The target is an ESAT-6-like protein from Lachnospiraceae, or possibly one domain of it. The site lies along two helical stretches and is rich in charged side chains. The binder is a nanobody, and both chains are numbered sequentially rather than by an antibody scheme.

Target sequence: MAGQIRITPEQMHARAGEFRNAESEYSRVISTMRNLINTLQGEWEGAASESFAAQFESLQPSFNQMDQLILDIAKQCDDVADATQALDEEIASKFK

Starting nanobody: EVQLVESGGGLVQAGGSLRLSCVASGITISNHQLAWYRQPPGNERDWVATINGDRTFYADSVKGRFTVSRDNAKNTLYLQMNSLEPEDTATYYCWDEEEKIWGQGTLVTVSS

Predicted starting complex, target first:
């Protein structure tokens, strides 16, 4: 498509930062839910409360997996930017 | 245990300079990809600069005014900020990609 704006390595680093912002928001939501679960355990007695808390804890591996995926996407953006810059420098050095 | 601590922020007049430090403890950062971010009051965190090996990258808004560097002997990442403008006012954070951790931030205020 004609007219496409070409993204620079620096813009790709900025996009990686936007994914890191998204990860921070995701992590904050998980922490908020954990705090609510802990508060409920202090307010709500009985087997149902304990089962609910146990169910939340069983989700931690899935939460960690998603968190890592977001950060991996951010790193991939950085890696592509770095690789593009390195290739351009390598080609230029061959034509001194 | 493992942490990054920023320092060097403060109040400075437009046109002035500051040097920020990010000291790592519990880890060695010599081979790490490191970055500076900033969060203006009431806004999202913005990427500022990245250092990876000998390569450095800068956001367009700071290019030519800011310089990122590291001192491996002191286990410290630096951001030299020159020709500061009011729009540079923000809390500045460092990021370590290998550890996937943020520092606590240091506030920079640039007055007119």
């Amino acid at each position: 498509m004609a007219g496409q704006i070409r993204i620079t390595p620096e813009q790709m680093h900025a996009r990686a930062g936007e994914f890191r912002n998204a990860e921070s928001e995701y992590s904050r939501v998980i922490s908020t839910m954990r705090n609510l679960i802990n508060t409920l355990q202090g307010e709500w007695e009985g087997a149902a409360s304990e089962s609910f808390a146990a169910q939340f804890e069983s989700l931690q591996p899935s939460f960690n997996q998603m968190d890592q995926l977001i950060l991996d996407i951010a790193k991939q953006c950085d890696d592509v930017a770095d690789a593009t810059q390195a290739l351009d420098e390598e080609i230029a050095s061959k034509f001194k | 245990e493992v942490q990054l601590v920023e320092s060097g922020g403060g109040l400075v007049q437009a046109g002035g300079s500051l040097r920020l430090s990010c000291v790592a403890s519990g880890i060695t950062i010599s081979n790490h990809q490191l970055a500076w971010y900033r969060q203006p009051p009431g806004n999202e965190r913005d990427w500022v600069a990245t250092i990876n090996g000998d390569r450095t990258f800068y956001a367009d808004s700071v290019k030519g005014r800011f310089t990122v560097s590291r001192d491996n002997a002191k286990n410290t990442l630096y951001l030299q900020m020159n020709s500061l403008e009011p729009e540079d006012t923000a809390t500045y954070y460092c990021w370590d990609e290998e550890e996937k951790i943020w520092g606590q931030g240091t506030l920079v205020t640039v007055s007119s």

All structures and binding effects described here were computed, and none was measured.

In the starting model, nanobody framework residues Tyr37, Arg45, Trp47, Lys63 and Trp102 lay along the target from Glu10 to Ser24. CDR1 offered Gln33 to the target's Asp78, CDR2 bridged Pro9 to His13 and Asp82 to Glu89, and CDR3 met Arg20, Leu71 and Lys75. Below, substituted residues are always the nanobody's.

The first design combined Phe57 to Ser in CDR2 with Glu97 to Arg in CDR3, and was predicted to weaken binding greatly. Phe57 had rested against the target's Pro9, Glu10, His13, Asp82 and Gln85, while Glu97 had formed a salt bridge with Arg20 and touched Lys75. The variant could not be placed reliably. Losing the ring or putting a positive charge between basic residues could each be responsible.

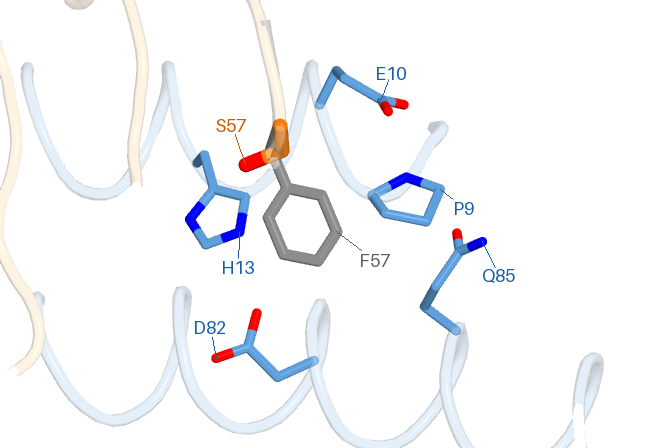
Phe57 to Ser, laid onto the earlier pose, with the old side chain gray, the new one orange, and target Pro9, Glu10, His13, Asp82 and Gln85 blue. Each close-up shows one of several predicted models, with close polar atoms joined by dashes; the text counts only contacts that most of the models share.

Thr50 to Asp, in CDR2, gave a large predicted loss. The threonine had leaned on the target's His13, and no credible complex emerged with aspartate. An extra negative charge near the target's Asp78 may have been costly in this background.

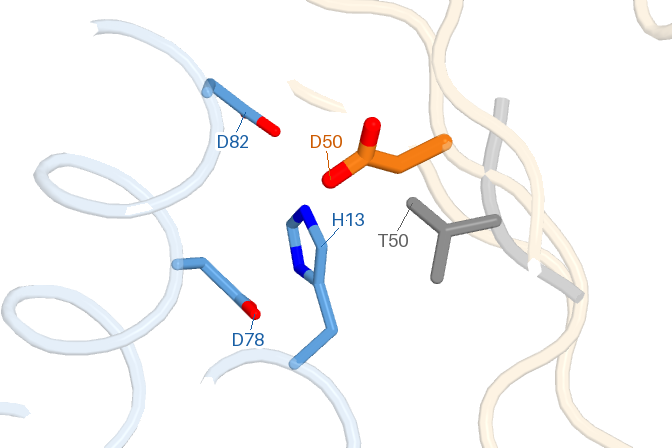
Thr50 to Asp, with target His13, Asp78 and Asp82.

Glu97 to Asp was predicted to be strongly deleterious, and left no dependable pose. The shorter side chain may have reached the target's Arg20 less well while keeping a negative charge near Asp78.

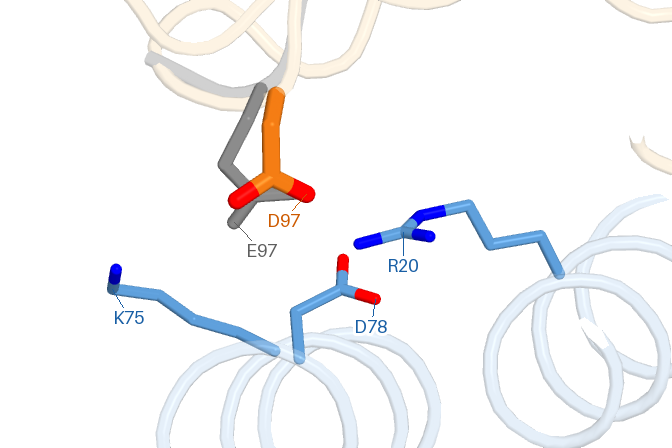
Glu97 to Asp, laid onto the earlier pose, with target Arg20, Lys75 and Asp78.

Asn52 to Gln, in CDR2, was predicted to weaken binding sharply. Asparagine had hydrogen-bonded to the target's Asp82, whereas the glutamine variant found no convincing placement. Since both carry an amide, reach probably mattered.

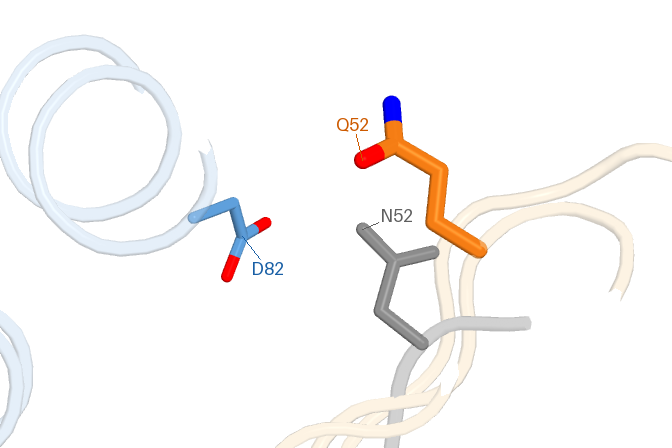
Asn52 to Gln, with target Asp82.

Thr50 to Asp together with Lys100 to Arg, in CDR3, produced a large predicted gain. Lys100 had only rested on the target's Leu71. Arginine kept that contact, added hydrogen bonds to Gln68 and the Leu71 backbone, and formed a salt bridge with Asp72. Asp50 stayed against His13 and hydrogen-bonded to it, though it sat near the like charge of Asp78, against which the nanobody's Gln33 no longer nestled. Given how Asp50 had fared alone, the arginine was the likelier source of the gain, but it was not tried by itself. Both substitutions were carried forward in the best design so far.

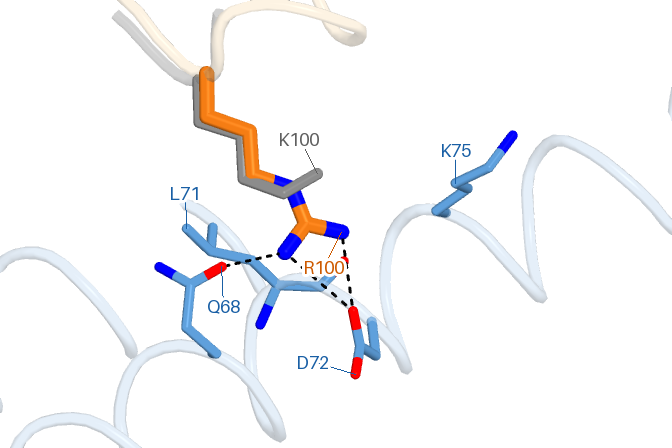
Lys100 to Arg, with target Gln68, Leu71, Asp72 and Lys75.

On that background, Glu97 to Thr was predicted to strengthen binding. Threonine gave up the salt bridge with the target's Arg20 but still touched Lys75. Elsewhere, nanobody Gln33 settled back against Asp78, Arg45 hydrogen-bonded to the Arg20 backbone, and Arg55 reached Gln85, while the hydrogen bonds from Asp50 to His13 and from Arg100 to the Leu71 backbone disappeared. A small neutral residue may have let the surfaces seat better. This became the best design so far.

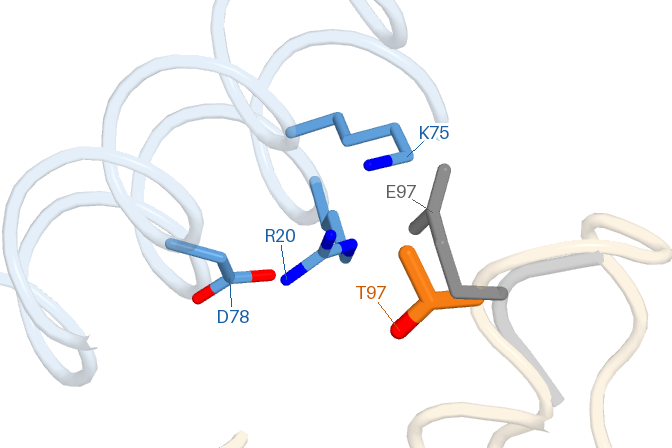
Glu97 to Thr, with target Arg20, Lys75 and Asp78.

Phe57 to Tyr was predicted to be neutral. The ring kept all its target neighbours and the hydroxyl added a hydrogen bond to Asp82, but nanobody Arg55 fitted less closely against Glu89. The extra bond brought no evident advantage, and phenylalanine stayed.

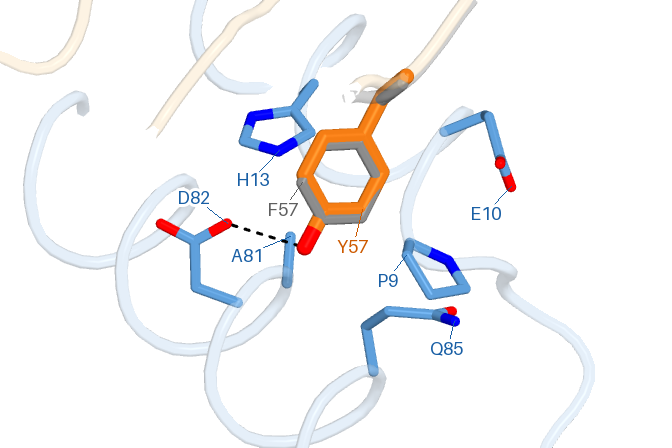
Phe57 to Tyr, with target Pro9, Glu10, His13, Ala81, Asp82 and Gln85.

Pairing Arg55 to Tyr with Phe57 to Trp, both in CDR2, led to a large predicted loss. Tyr55 exchanged the salt bridge with the target's Glu89 for a hydrogen bond and lost Ala86, while Trp57 kept the old ring's contacts except Pro9. Either the missing charge or the bulkier ring could have done the damage.

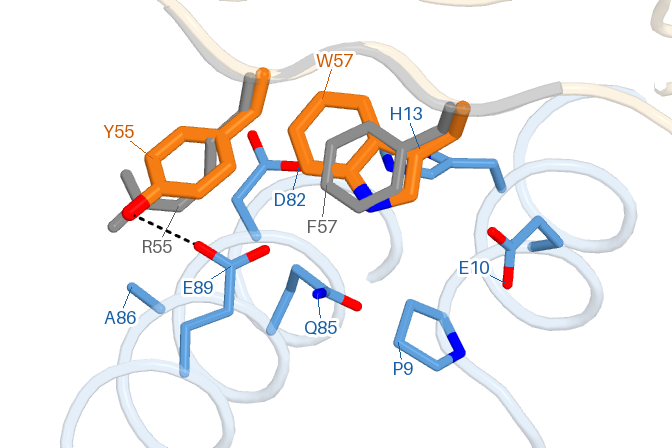
Phe57 to Trp and Arg55 to Tyr, with target Pro9, Glu10, His13, Asp82, Gln85, Ala86 and Glu89.

Reverting Arg100 to Lys was predicted to weaken binding. Lysine retained the salt bridge with the target's Asp72, a hydrogen bond to Gln68 and contact with Leu71. It lacked the bond to the Gln68 backbone and the snug fit against Asp72 that arginine made in the best design so far. This suggests that the broad guanidinium group supplied more than charge.

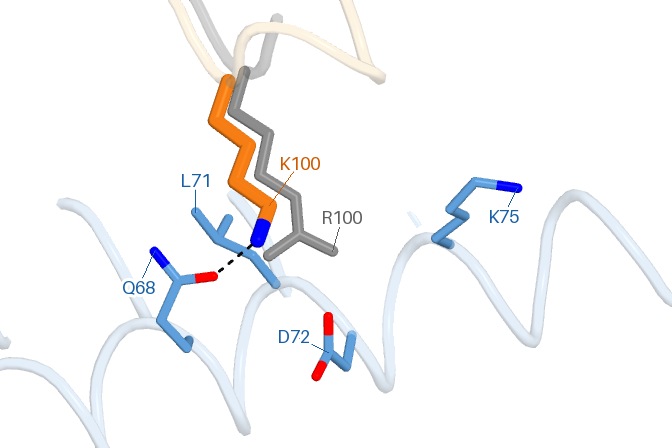
Arg100 to Lys, with target Gln68, Leu71, Asp72 and Lys75.

Thr97 to Tyr was predicted to be highly deleterious. Where threonine had sat against the target's Lys75, tyrosine yielded no trustworthy complex, perhaps because a rigid ring did not fit there.

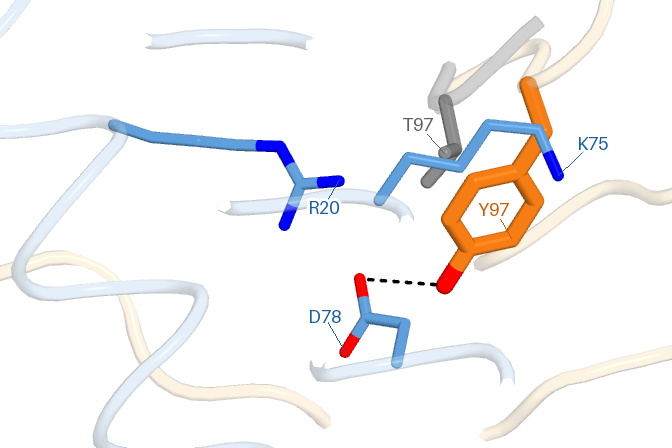
Thr97 to Tyr, with target Arg20, Lys75 and Asp78.

Asp50 to Asn left predicted binding essentially unchanged. The amide removed the like-charge pairing with the target's Asp78 and hydrogen-bonded to His13. Nanobody Asn52 drew closer to Asp82 and Arg55 formed a salt bridge with it, but Gln33 lost its hydrogen bond to Asp78. These shifts may have cancelled out. Aspartate was retained, although its charge appeared dispensable.

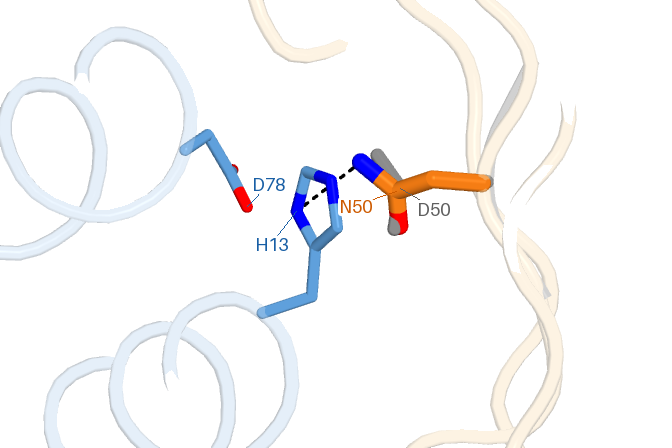
Asp50 to Asn, with target His13 and Asp78.

With Phe57 to Gln came a steep predicted loss, and the complex could not be modelled with confidence. A flexible polar chain presumably could not replace the flat ring spanning the target's two helical stretches.

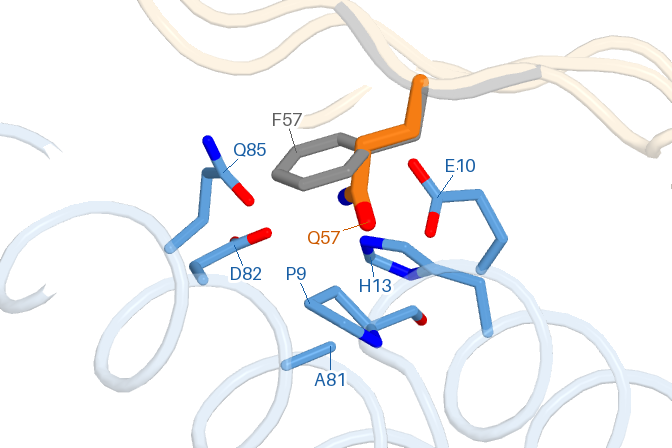
Phe57 to Gln, laid onto the earlier pose, with target Pro9, Glu10, His13, Ala81, Asp82 and Gln85.

Tyr58 to Glu in CDR2, combined with Trp95 to Tyr in CDR3, was predicted to be about neutral. Position 58 only grazed the target's Glu10 either way. Tyr95 lay against Arg20 as tryptophan had, and added a hydrogen bond to it. Nanobody Gln33 switched from Asp78 to Lys75, while Asn52 and Arg55 engaged Asp82 more closely. Neither substitution was kept.

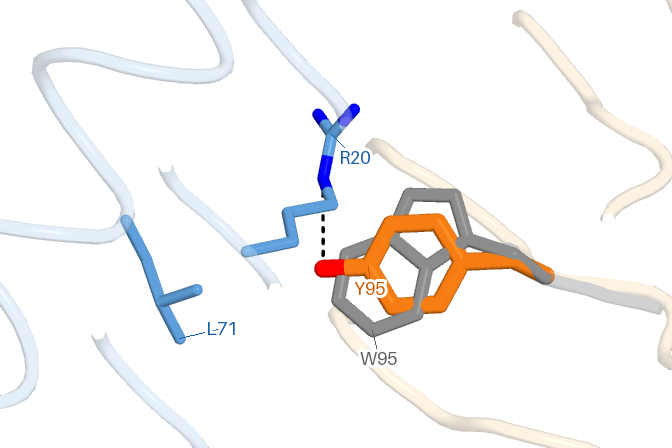
Trp95 to Tyr, with target Arg20 and Leu71.

Arg55 to Lys with Tyr58 to Asp was predicted to weaken binding severely. Lysine lost the salt bridge with the target's Glu89 and the contact with Gln85, merely brushing Ala86, and Asp58 made no lasting contact. Nanobody Phe57 also slipped off Glu10, and Arg45 lost its bond to the Arg20 backbone. The contacts point toward position 55, but the pairing leaves that unproven.

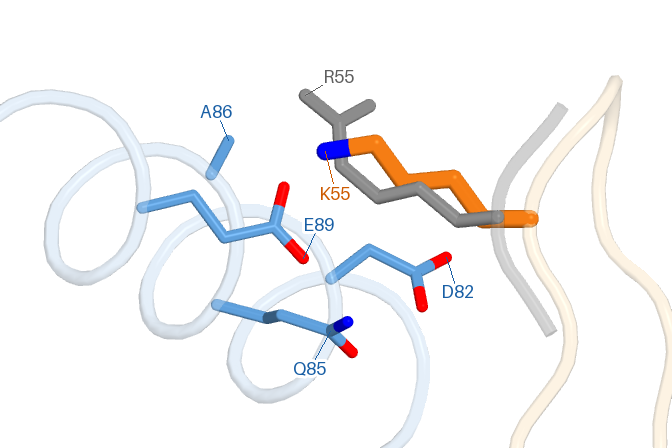
Arg55 to Lys, with target Asp82, Gln85, Ala86 and Glu89.

Arg100 to Leu brought a large predicted loss and no reliable pose. Leucine might have suited the target's Leu71, but it could offer neither hydrogen bonds to Gln68 nor a countercharge to Asp72.

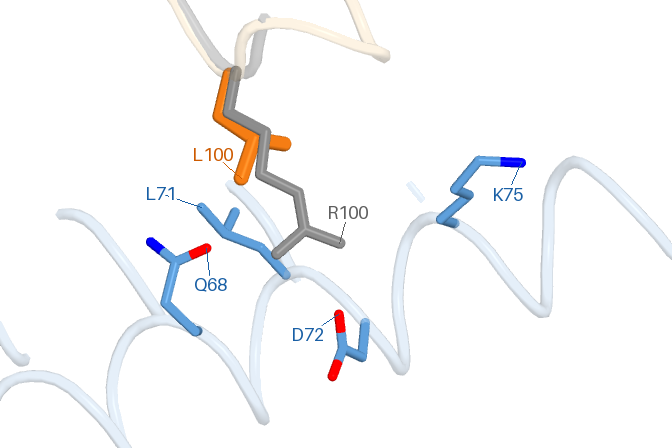
Arg100 to Leu, laid onto the earlier pose, with target Gln68, Leu71, Asp72 and Lys75.

Asn52 to Lys was predicted to be strongly deleterious. The hydrogen bond to the target's Asp82 might have become a salt bridge, yet no convincing complex formed. As with glutamine, the side chain may have been too long.

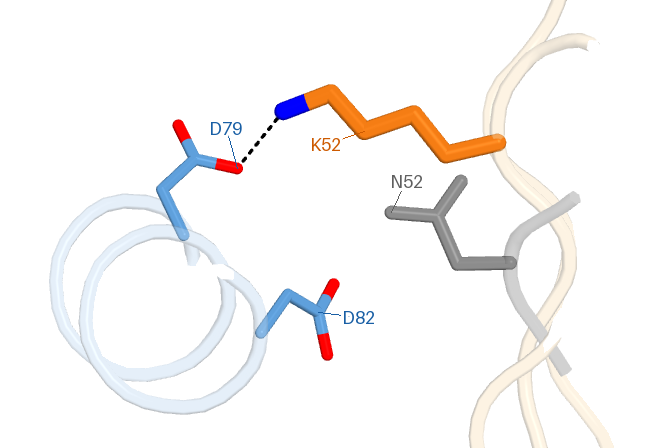
Asn52 to Lys, with target Asp79 and Asp82.

Asn52 to Asp alongside Arg100 to Val was predicted to weaken binding greatly, again without a dependable pose. Aspartate would face the like charge of the target's Asp82, and valine could not reproduce the polar contacts with Gln68 and Asp72. Their separate effects remain unknown.

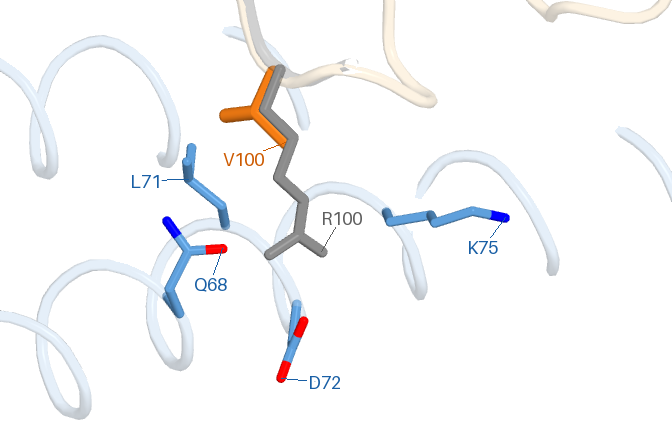
Arg100 to Val, laid onto the earlier pose, with target Gln68, Leu71, Asp72 and Lys75.

The best design overall carried Thr50 to Asp, Glu97 to Thr and Lys100 to Arg. It showed a large predicted gain over the start, with moderate confidence in the modelled interface.

Final nanobody: EVQLVESGGGLVQAGGSLRLSCVASGITISNHQLAWYRQPPGNERDWVADINGDRTFYADSVKGRFTVSRDNAKNTLYLQMNSLEPEDTATYYCWDTEERIWGQGTLVTVSS

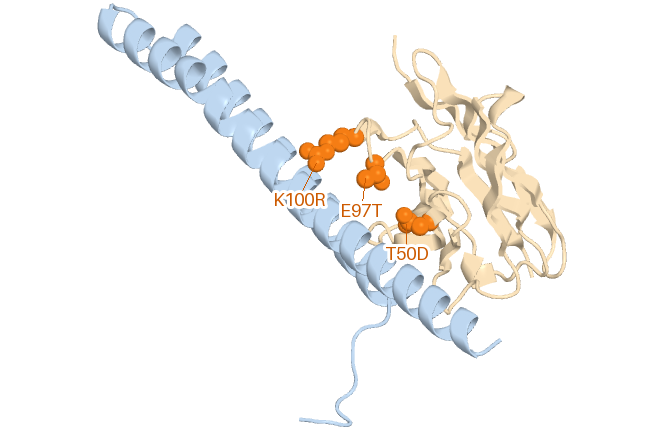
The final complex, with the target pale blue, the nanobody pale orange, and side chains that differ from the start as orange spheres.

Against this target, the predictions favor arginine at nanobody position 100, where it can engage Gln68, Leu71 and Asp72 together. They favor phenylalanine or tyrosine at 57 across the two helical stretches, a short amide at 52 facing Asp82, and small, neutral threonine at 97 beside Lys75. Arginine at 55, paired with Glu89, looks worth keeping, though it was only replaced in combinations. Position 50 accepted aspartate or asparagine against His13 once Arg100 was present, and position 95 appeared to accept tryptophan or tyrosine against Arg20. Gln33 and the framework contacts belong to the modelled interface but were never varied.

The predictions argue against longer side chains at 52, aspartate or a bulky ring at 97, nonaromatic residues at 57, and aliphatic residues at 100. On this highly charged surface, shape and reach seemed to matter as much as charge, and an added hydrogen bond did not by itself ensure a predicted gain.